# Nanobody changes against a Methylococcaceae PE domain-containing protein

The nanobody covers a helical surface of a PE domain-containing protein from Methylococcaceae, where nonpolar side chains lie among polar and charged ones. All structures and binding effects here are computed predictions, not laboratory measurements.

Target sequence: MNADPQQIVVLVDARTAAIEELDDSILMETAGVAMALDKLRESLDQVAAHLDNREFEKASHVGYQDVAHNFVFVQRTLAGLQTAVHQKEALISSIAEAAHAAYEDVAPHVERRMQSAVKKSGVPVTHDNLD

Starting nanobody: EVQLVESGGGLVQPGRSLTLSCAASGFSIEDQETGWYRQAPGKQRELVAAIYDDSTWYADSVKGRFTISRDNAKNSIYLQMNSLRPEDTALYYCAIHDYTEVAPGTYRVDNYWGQGTQVTVSS

The predicted pose of the binder on its target:
């Protein structure tokens, strides 16, 4: 067997630890999105209150200062969340690739044993016979 | 050289209070999302509270009992824990998310952790 099982275990452990760190990041980014939306809502409520009082210059000032700032925070937290999720997906895929490579290393040995059994019995090996 | 140093943990009786502190150095906490995690024995780490600017977030299990705050002048984050229960027993970690814009609209997120401070609530 060309693949060292202990090296595969070490690889899986390292990538699992990295996934756990990304999971912690996803928790805080999700809280960050909730906080950012709450801040945006508060600043929009302030704009609405100023408009109700016909304080148009104050409404515009809050819009350019607070609403714009809070919208950037929403964008930043969403970008961070998306990045963490994409990195987690890549790590999961790399573990799956390692598992597939290990299977392919073993698969020729299984196929040879099945073909040897067919020669003794005289029954041709087909894809359906291997199930 | 980012360092986070937690303090204030200890052994307390149920119903008592503790204040946790996290002093950050080598990094400004201003304009960054910061928070407290905890990990009880045999359980996954969970986010307890987070703060950005004046906005706060709390896990349902601690709402109304815990208060997160920060002091930008001291570069420090605090967790006031009131009405402590045995299920609050855990190792508490301070955490900071450092956002660096590497291109317009694209961010690198770096996480910094303290070593943790133990809180034990037992009669």
């Amino acid at each position: 067997m060309n693949a060292d099982p202990q090296q595969i275990v070490v690889l899986v452990d390292a990538r699992t630890a990295a996934i756990e760190e990304l999971d912690d990041s996803i928790l805080m980014e999700t809280a960050g999105v909730a906080m950012a939306l709450d801040k945006l809502r508060e600043s929009l409520d302030q704009v609405a209150a100023h408009l109700d009082n016909r304080e148009f210059e104050k409404a515009s000032h809050v819009g350019y200062q607070d609403v714009a700032h809070n919208f950037v925070f929403v964008q930043r937290t969403l970008a961070g969340l998306q990045t963490a999720v994409h990195q987690k997906e890549a790590l999961i895929s790399s573990i799956a690739e390692a598992a597939h490579a290990a299977y392919e290393d073993v698969a020729p040995h299984v196929e040879r044993r099945m073909q040897s059994a067919v020669k003794k019995s005289g029954v041709p090996v087909t894809h359906d016979n291997l199930d | 050289e980012v360092q986070l140093v937690e303090s204030g943990g200890g052994l307390v009786q149920p119903g008592r209070s503790l204040t946790l502190s996290c002093a950050a150095s080598g990094f400004s906490i201003e304009d960054q999302e910061t928070g407290w995690y905890r990990q009880a024995p045999g359980k996954q780490r969970e986010l307890v509270a987070a703060i950005y600017d004046d906005s706060t977030w709390y896990a349902d299990s601690v709402k109304g009992r815990f208060t997160i705050s920060r002091d930008n002048a001291k570069n420090s984050i605090y967790l006031q824990m009131n009405s402590l229960r045995p299920e609050d027993t855990a190792l508490y970690y301070c955490a900071i998310h450092d956002y660096t814009e590497v291109a317009p609209g694209t961010y690198r997120v770096d996480n910094y952790w303290g070593q943790g401070t133990q809180v034990t609530v037992s009669s």

Numbering runs sequentially along each chain, without an antibody scheme. Each mutant changes the baseline, the best nanobody so far, in its binding loops (CDRs).

## Glycine 35 to valine

What happens when CDR1's glycine 35 becomes valine? The mutant is predicted to bind far worse. Glycine only grazes target Met28, and valine yields no reliable complex, perhaps because a branched side chain lacks room.

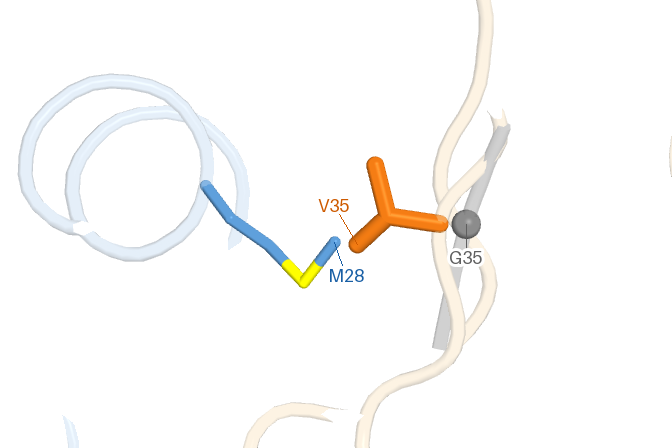
Glycine 35 (gray) to valine (orange), overlaid on the baseline pose beside target Met28 (blue). The close-ups each come from a single predicted structure, whose polar contacts are dashed; the text follows the consensus of the predictions, so the two can differ.

## Serine 55 to glycine

How does glycine fare in place of CDR2's serine 55? Predicted affinity falls. Serine rests against target Met35 and Lys39, which glycine hardly reaches. Among other shifts, binder Asp53 loses its salt bridge to that lysine, so a side chain here may steady the loop.

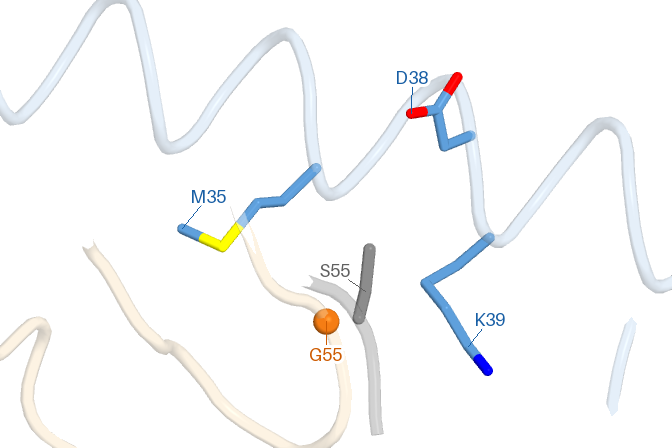
Serine 55 to glycine, near target Met35 and Lys39.

## Tryptophan 57 to phenylalanine

What if CDR2's tryptophan 57 becomes phenylalanine? This mutant is expected to be a far weaker binder. Tryptophan covers target Ala31 and Met35. With the smaller ring, the nanobody cannot be placed reliably, leaving the cause uncertain.

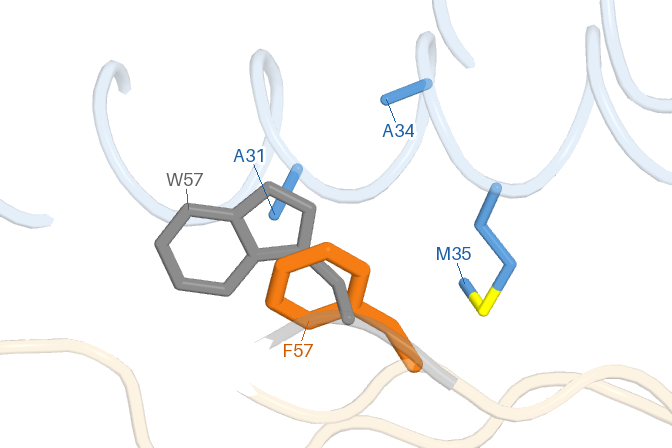
Tryptophan 57 to phenylalanine, near target Ala31, Ala34 and Met35.

## Alanine 50 to valine

What does changing CDR2's alanine 50 to valine do? Predicted affinity stays about level, so alanine remains. Alanine skims target Ala31 and Met35, while valine presses against both and Met28. Binder Glu33 loses its hydrogen bond to the backbone of target Gly32, possibly offsetting the gain.

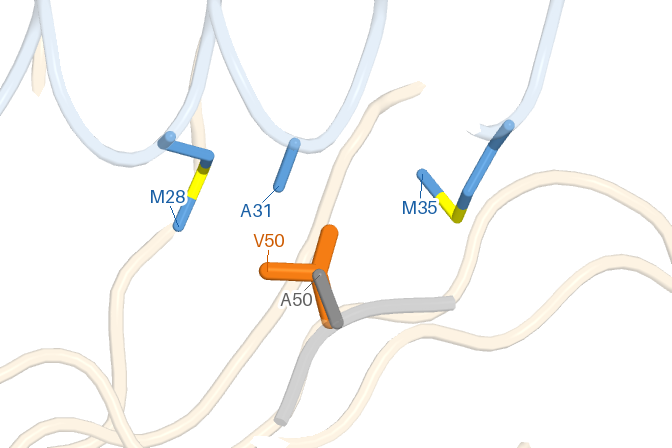
Alanine 50 to valine, near target Met28, Ala31 and Met35.

## Tyrosine 107 to glutamine

How does glutamine compare with CDR3's tyrosine 107? It is predicted to bind about equally well and is not kept. Contact moves from target Arg76 and Ala79 to Thr83, suggesting that the ring is dispensable here.

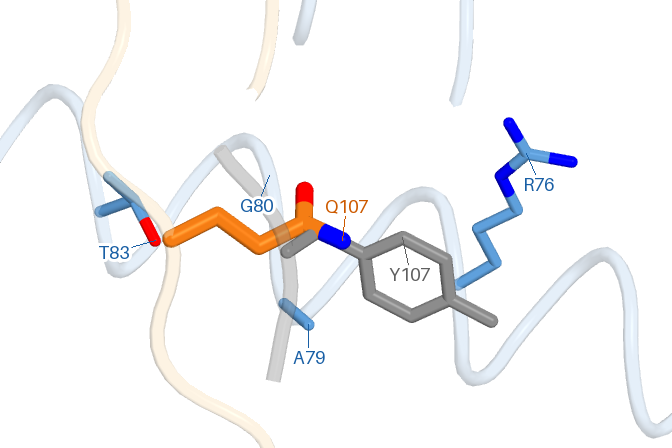
Tyrosine 107 to glutamine, near target Arg76, Ala79 and Thr83.

## Asparagine 111 to leucine

What if CDR3's asparagine 111 becomes leucine? Predicted affinity hardly moves, and the baseline stands. Asparagine hydrogen-bonds to target Ser25, whereas leucine merely brushes that area, so the bond seems to contribute little.

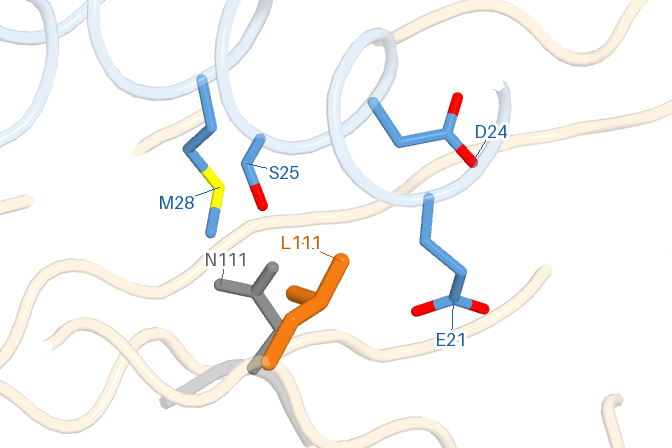
Asparagine 111 to leucine, near target Glu21, Asp24, Ser25 and Met28.

## Isoleucine 51 to phenylalanine

What follows from changing CDR2's isoleucine 51 to phenylalanine? Predicted affinity falls steeply. Isoleucine scarcely meets target Met35, and the mutant has no dependable placement. The ring may disturb the nanobody's own packing.

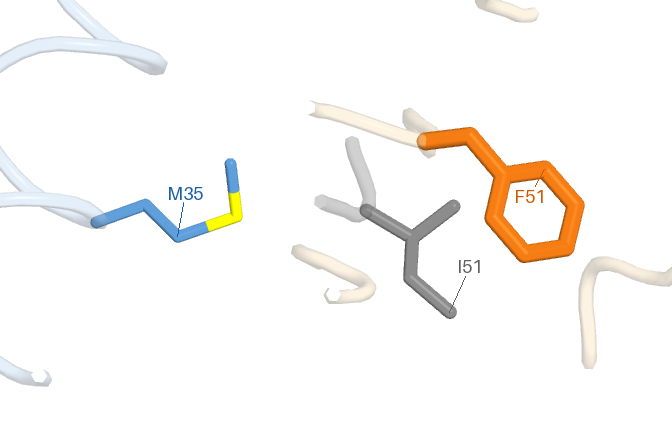
Isoleucine 51 to phenylalanine, near target Met35.

## Threonine 34 to methionine and serine 55 to alanine

What happens when threonine 34 becomes methionine and serine 55 becomes alanine? The mutant is predicted to bind better and becomes the baseline. Position 34, in CDR1, still only grazes target Met28, and alanine keeps serine's contacts with target Met35 and Lys39. These contacts do not explain the gain, and neither change can take the credit alone.

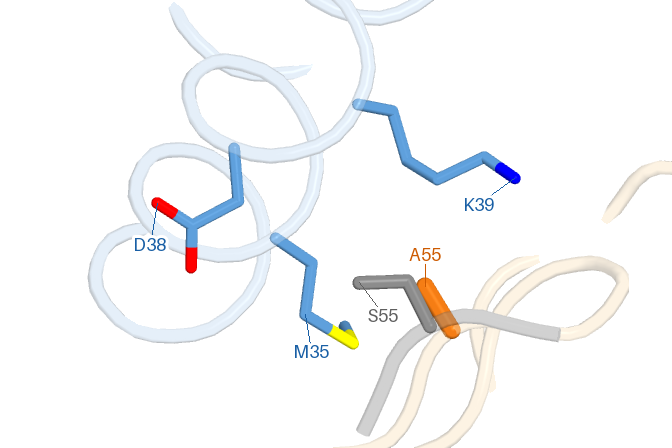
Serine 55 to alanine, near target Met35 and Lys39.

## Alanine 50 to leucine

How does leucine fare in place of alanine 50? A weaker binder is expected. Leucine makes fuller contact with target Ala31 and Met35, but hydrogen bonds from binder Asp31 and Glu33 to target Arg76 and Gly32, respectively, disappear. Its bulk may displace CDR1.

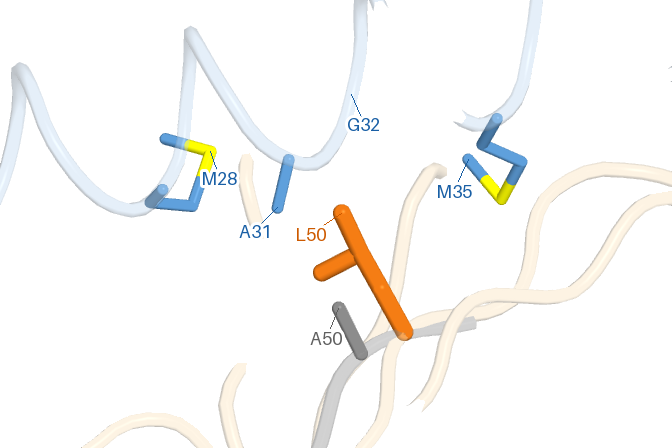
Alanine 50 to leucine, near target Met28, Ala31, Gly32 and Met35.

## Asparagine 111 to tyrosine

What does changing asparagine 111 to tyrosine do? Predicted affinity rises, and tyrosine joins the baseline. It trades the hydrogen bond to target Ser25 for packing against Ser25, Thr83 and Ala84, and hydrogen-bonds to the target backbone at Gly80 and Ala84. A long ring with a polar tip can apparently span a gap that leucine cannot.

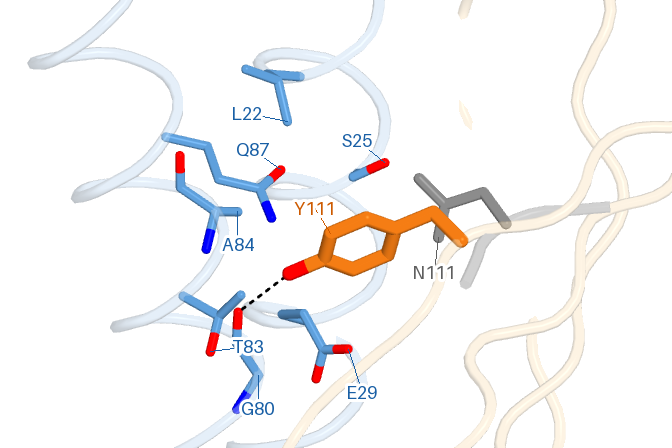
Asparagine 111 to tyrosine, near target Ser25, Gly80, Thr83 and Ala84.

## Alanine 50 to arginine

What if alanine 50 becomes arginine? The mutant is predicted to bind far worse. Alanine lightly touches target Met28, Ala31 and Met35, and arginine gives no trustworthy complex. This tight, nonpolar spot probably suits neither its length nor its charge.

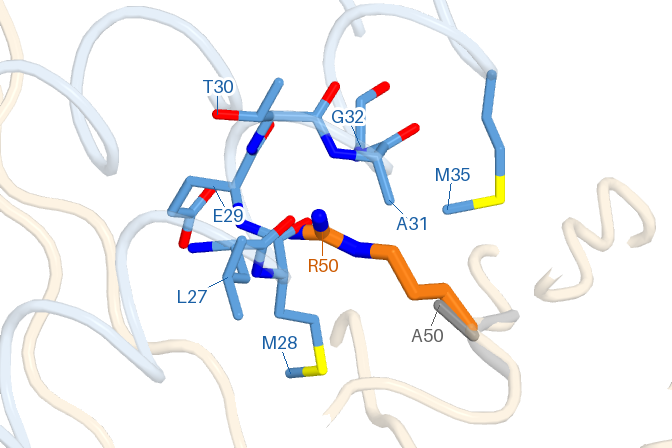
Alanine 50 to arginine, overlaid on the baseline pose near target Met28, Ala31 and Met35.

## Tyrosines 52 and 107 to glycine

What results when tyrosines 52 and 107 both become glycine? A much weaker binder is expected. In CDR2, Tyr52 lies against target Met35, Phe73 and Thr77 and hydrogen-bonds to Arg76, while binder Tyr107 meets target Arg76 and Ala79. No reliable complex forms without the rings. Lost packing or looser loops could be responsible, and the changes' effects cannot be separated.

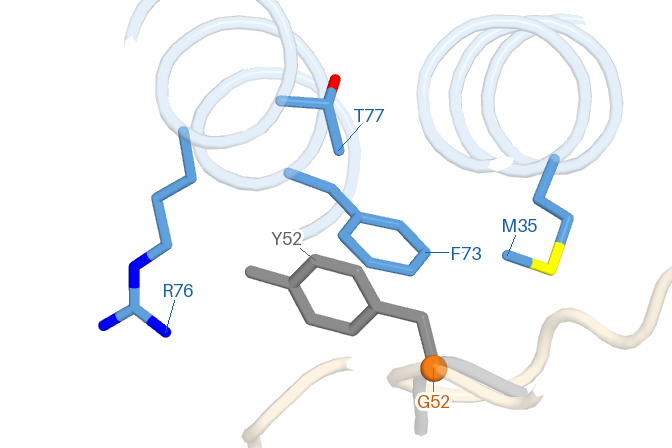
Tyrosine 52 to glycine, overlaid on the baseline pose near target Met35, Phe73, Arg76 and Thr77.

## Alanine 55 to isoleucine

How does isoleucine compare with alanine 55? Predicted affinity falls sharply. Both sit against target Met35 and Lys39, so the contacts offer no explanation. A bulky, branched residue may strain the loop.

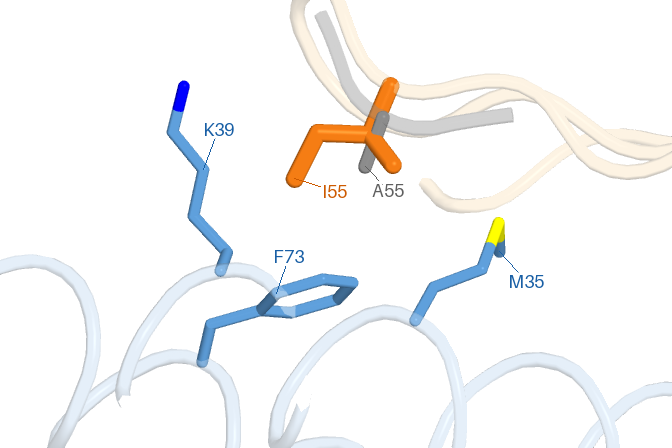
Alanine 55 to isoleucine, near target Met35, Lys39 and Phe73.

## Glutamate 33 to leucine

What happens when CDR1's glutamate 33 becomes leucine? The mutant is expected to be a stronger binder and becomes the baseline. Glutamate hydrogen-bonds to the backbone of target Gly32 but sits near the similarly negative target Glu29. Leucine gives up that bond, packs against both residues and keeps contact with target Met28 and Met35. Relief from repulsion and a better nonpolar fit probably outweigh the loss.

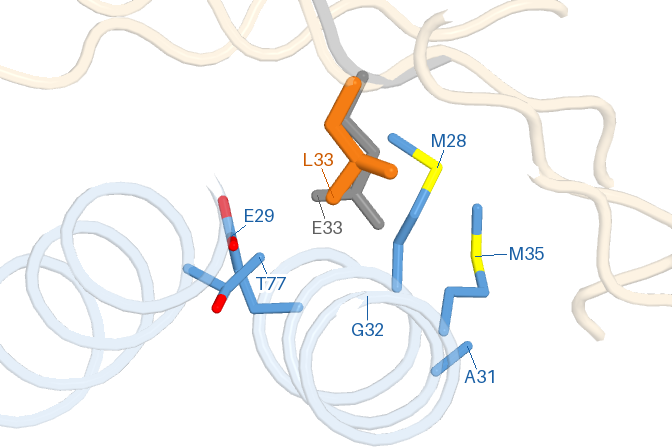
Glutamate 33 to leucine, near target Met28, Glu29, Gly32 and Met35.

## Leucine 33 to isoleucine and tyrosine 107 to leucine

What if leucine 33 becomes isoleucine while tyrosine 107 becomes leucine? This mutant is predicted to bind worse. Isoleucine keeps target Met28 but exchanges Glu29, Gly32 and Met35 for Phe73. Binder position 107 shifts from target Gln75 and Arg76 to Ala79, and binder Tyr52 loses its hydrogen bond to that arginine. Either change could be responsible.

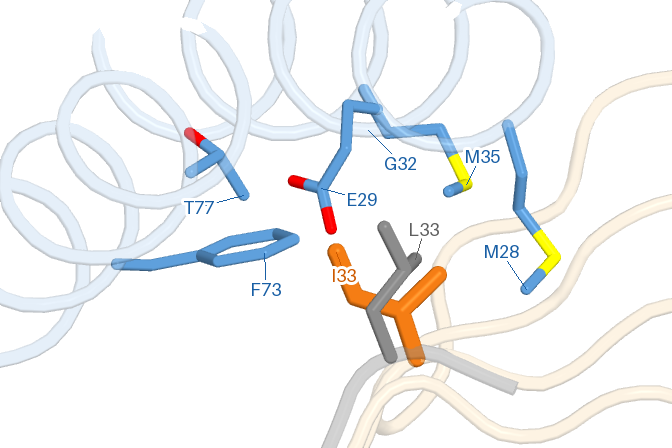
Leucine 33 to isoleucine, near target Met28, Glu29, Gly32, Met35 and Phe73.

## Tryptophan 57 to phenylalanine

What does tryptophan 57 to phenylalanine do on the present baseline? Predicted affinity is essentially unchanged, and tryptophan stays. Either ring covers target Ala31 and Met35. Given the steep predicted loss in the starting nanobody, the changes kept since may make the interface more tolerant.

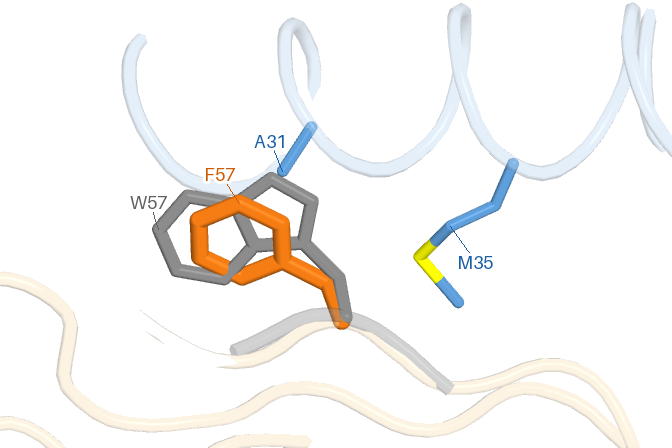
Tryptophan 57 to phenylalanine, near target Ala31 and Met35.

## The resulting design

The best design combines glutamate 33 to leucine, threonine 34 to methionine, serine 55 to alanine and asparagine 111 to tyrosine. It is predicted to bind far better than the start, with a confidently modelled interface.

Final nanobody: EVQLVESGGGLVQPGRSLTLSCAASGFSIEDQLMGWYRQAPGKQRELVAAIYDDATWYADSVKGRFTISRDNAKNSIYLQMNSLRPEDTALYYCAIHDYTEVAPGTYRVDYYWGQGTQVTVSS

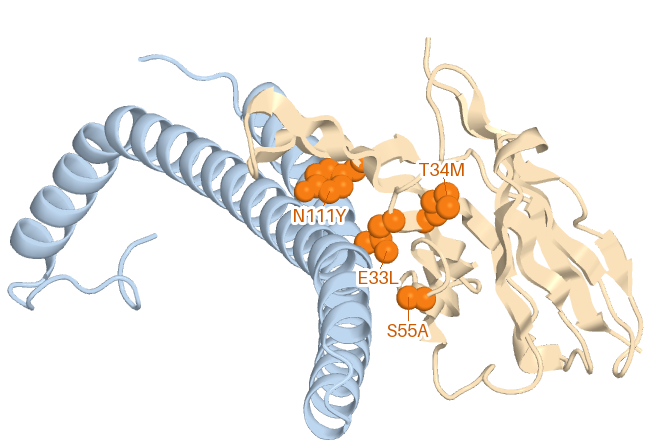
The final complex, with the target pale blue, the nanobody pale orange and changed side chains as orange spheres.

## What this target wants

The predictions favor nonpolar cover for target Met28, Ala31 and Met35, supplied by leucine at binder position 33, alanine or valine at 50, and an aromatic ring at 57, most dependably tryptophan. They also favor a small side chain at 55 and tyrosine at 111, which combines packing with hydrogen bonds to the target backbone.

Polar contacts surround this patch. Binder Tyr52 hydrogen-bonds to target Arg76, and binder His97 and Tyr99 to target Glu29, while binder Arg45 and Asp54 form salt bridges with target Asp24 and Lys39, respectively. No mutant tests these binder residues individually.

The predictions argue against negative charge at binder position 33, valine at 35, leucine or arginine at 50, phenylalanine at 51, glycine or isoleucine at 55, and removing the rings at 52 and 107 together.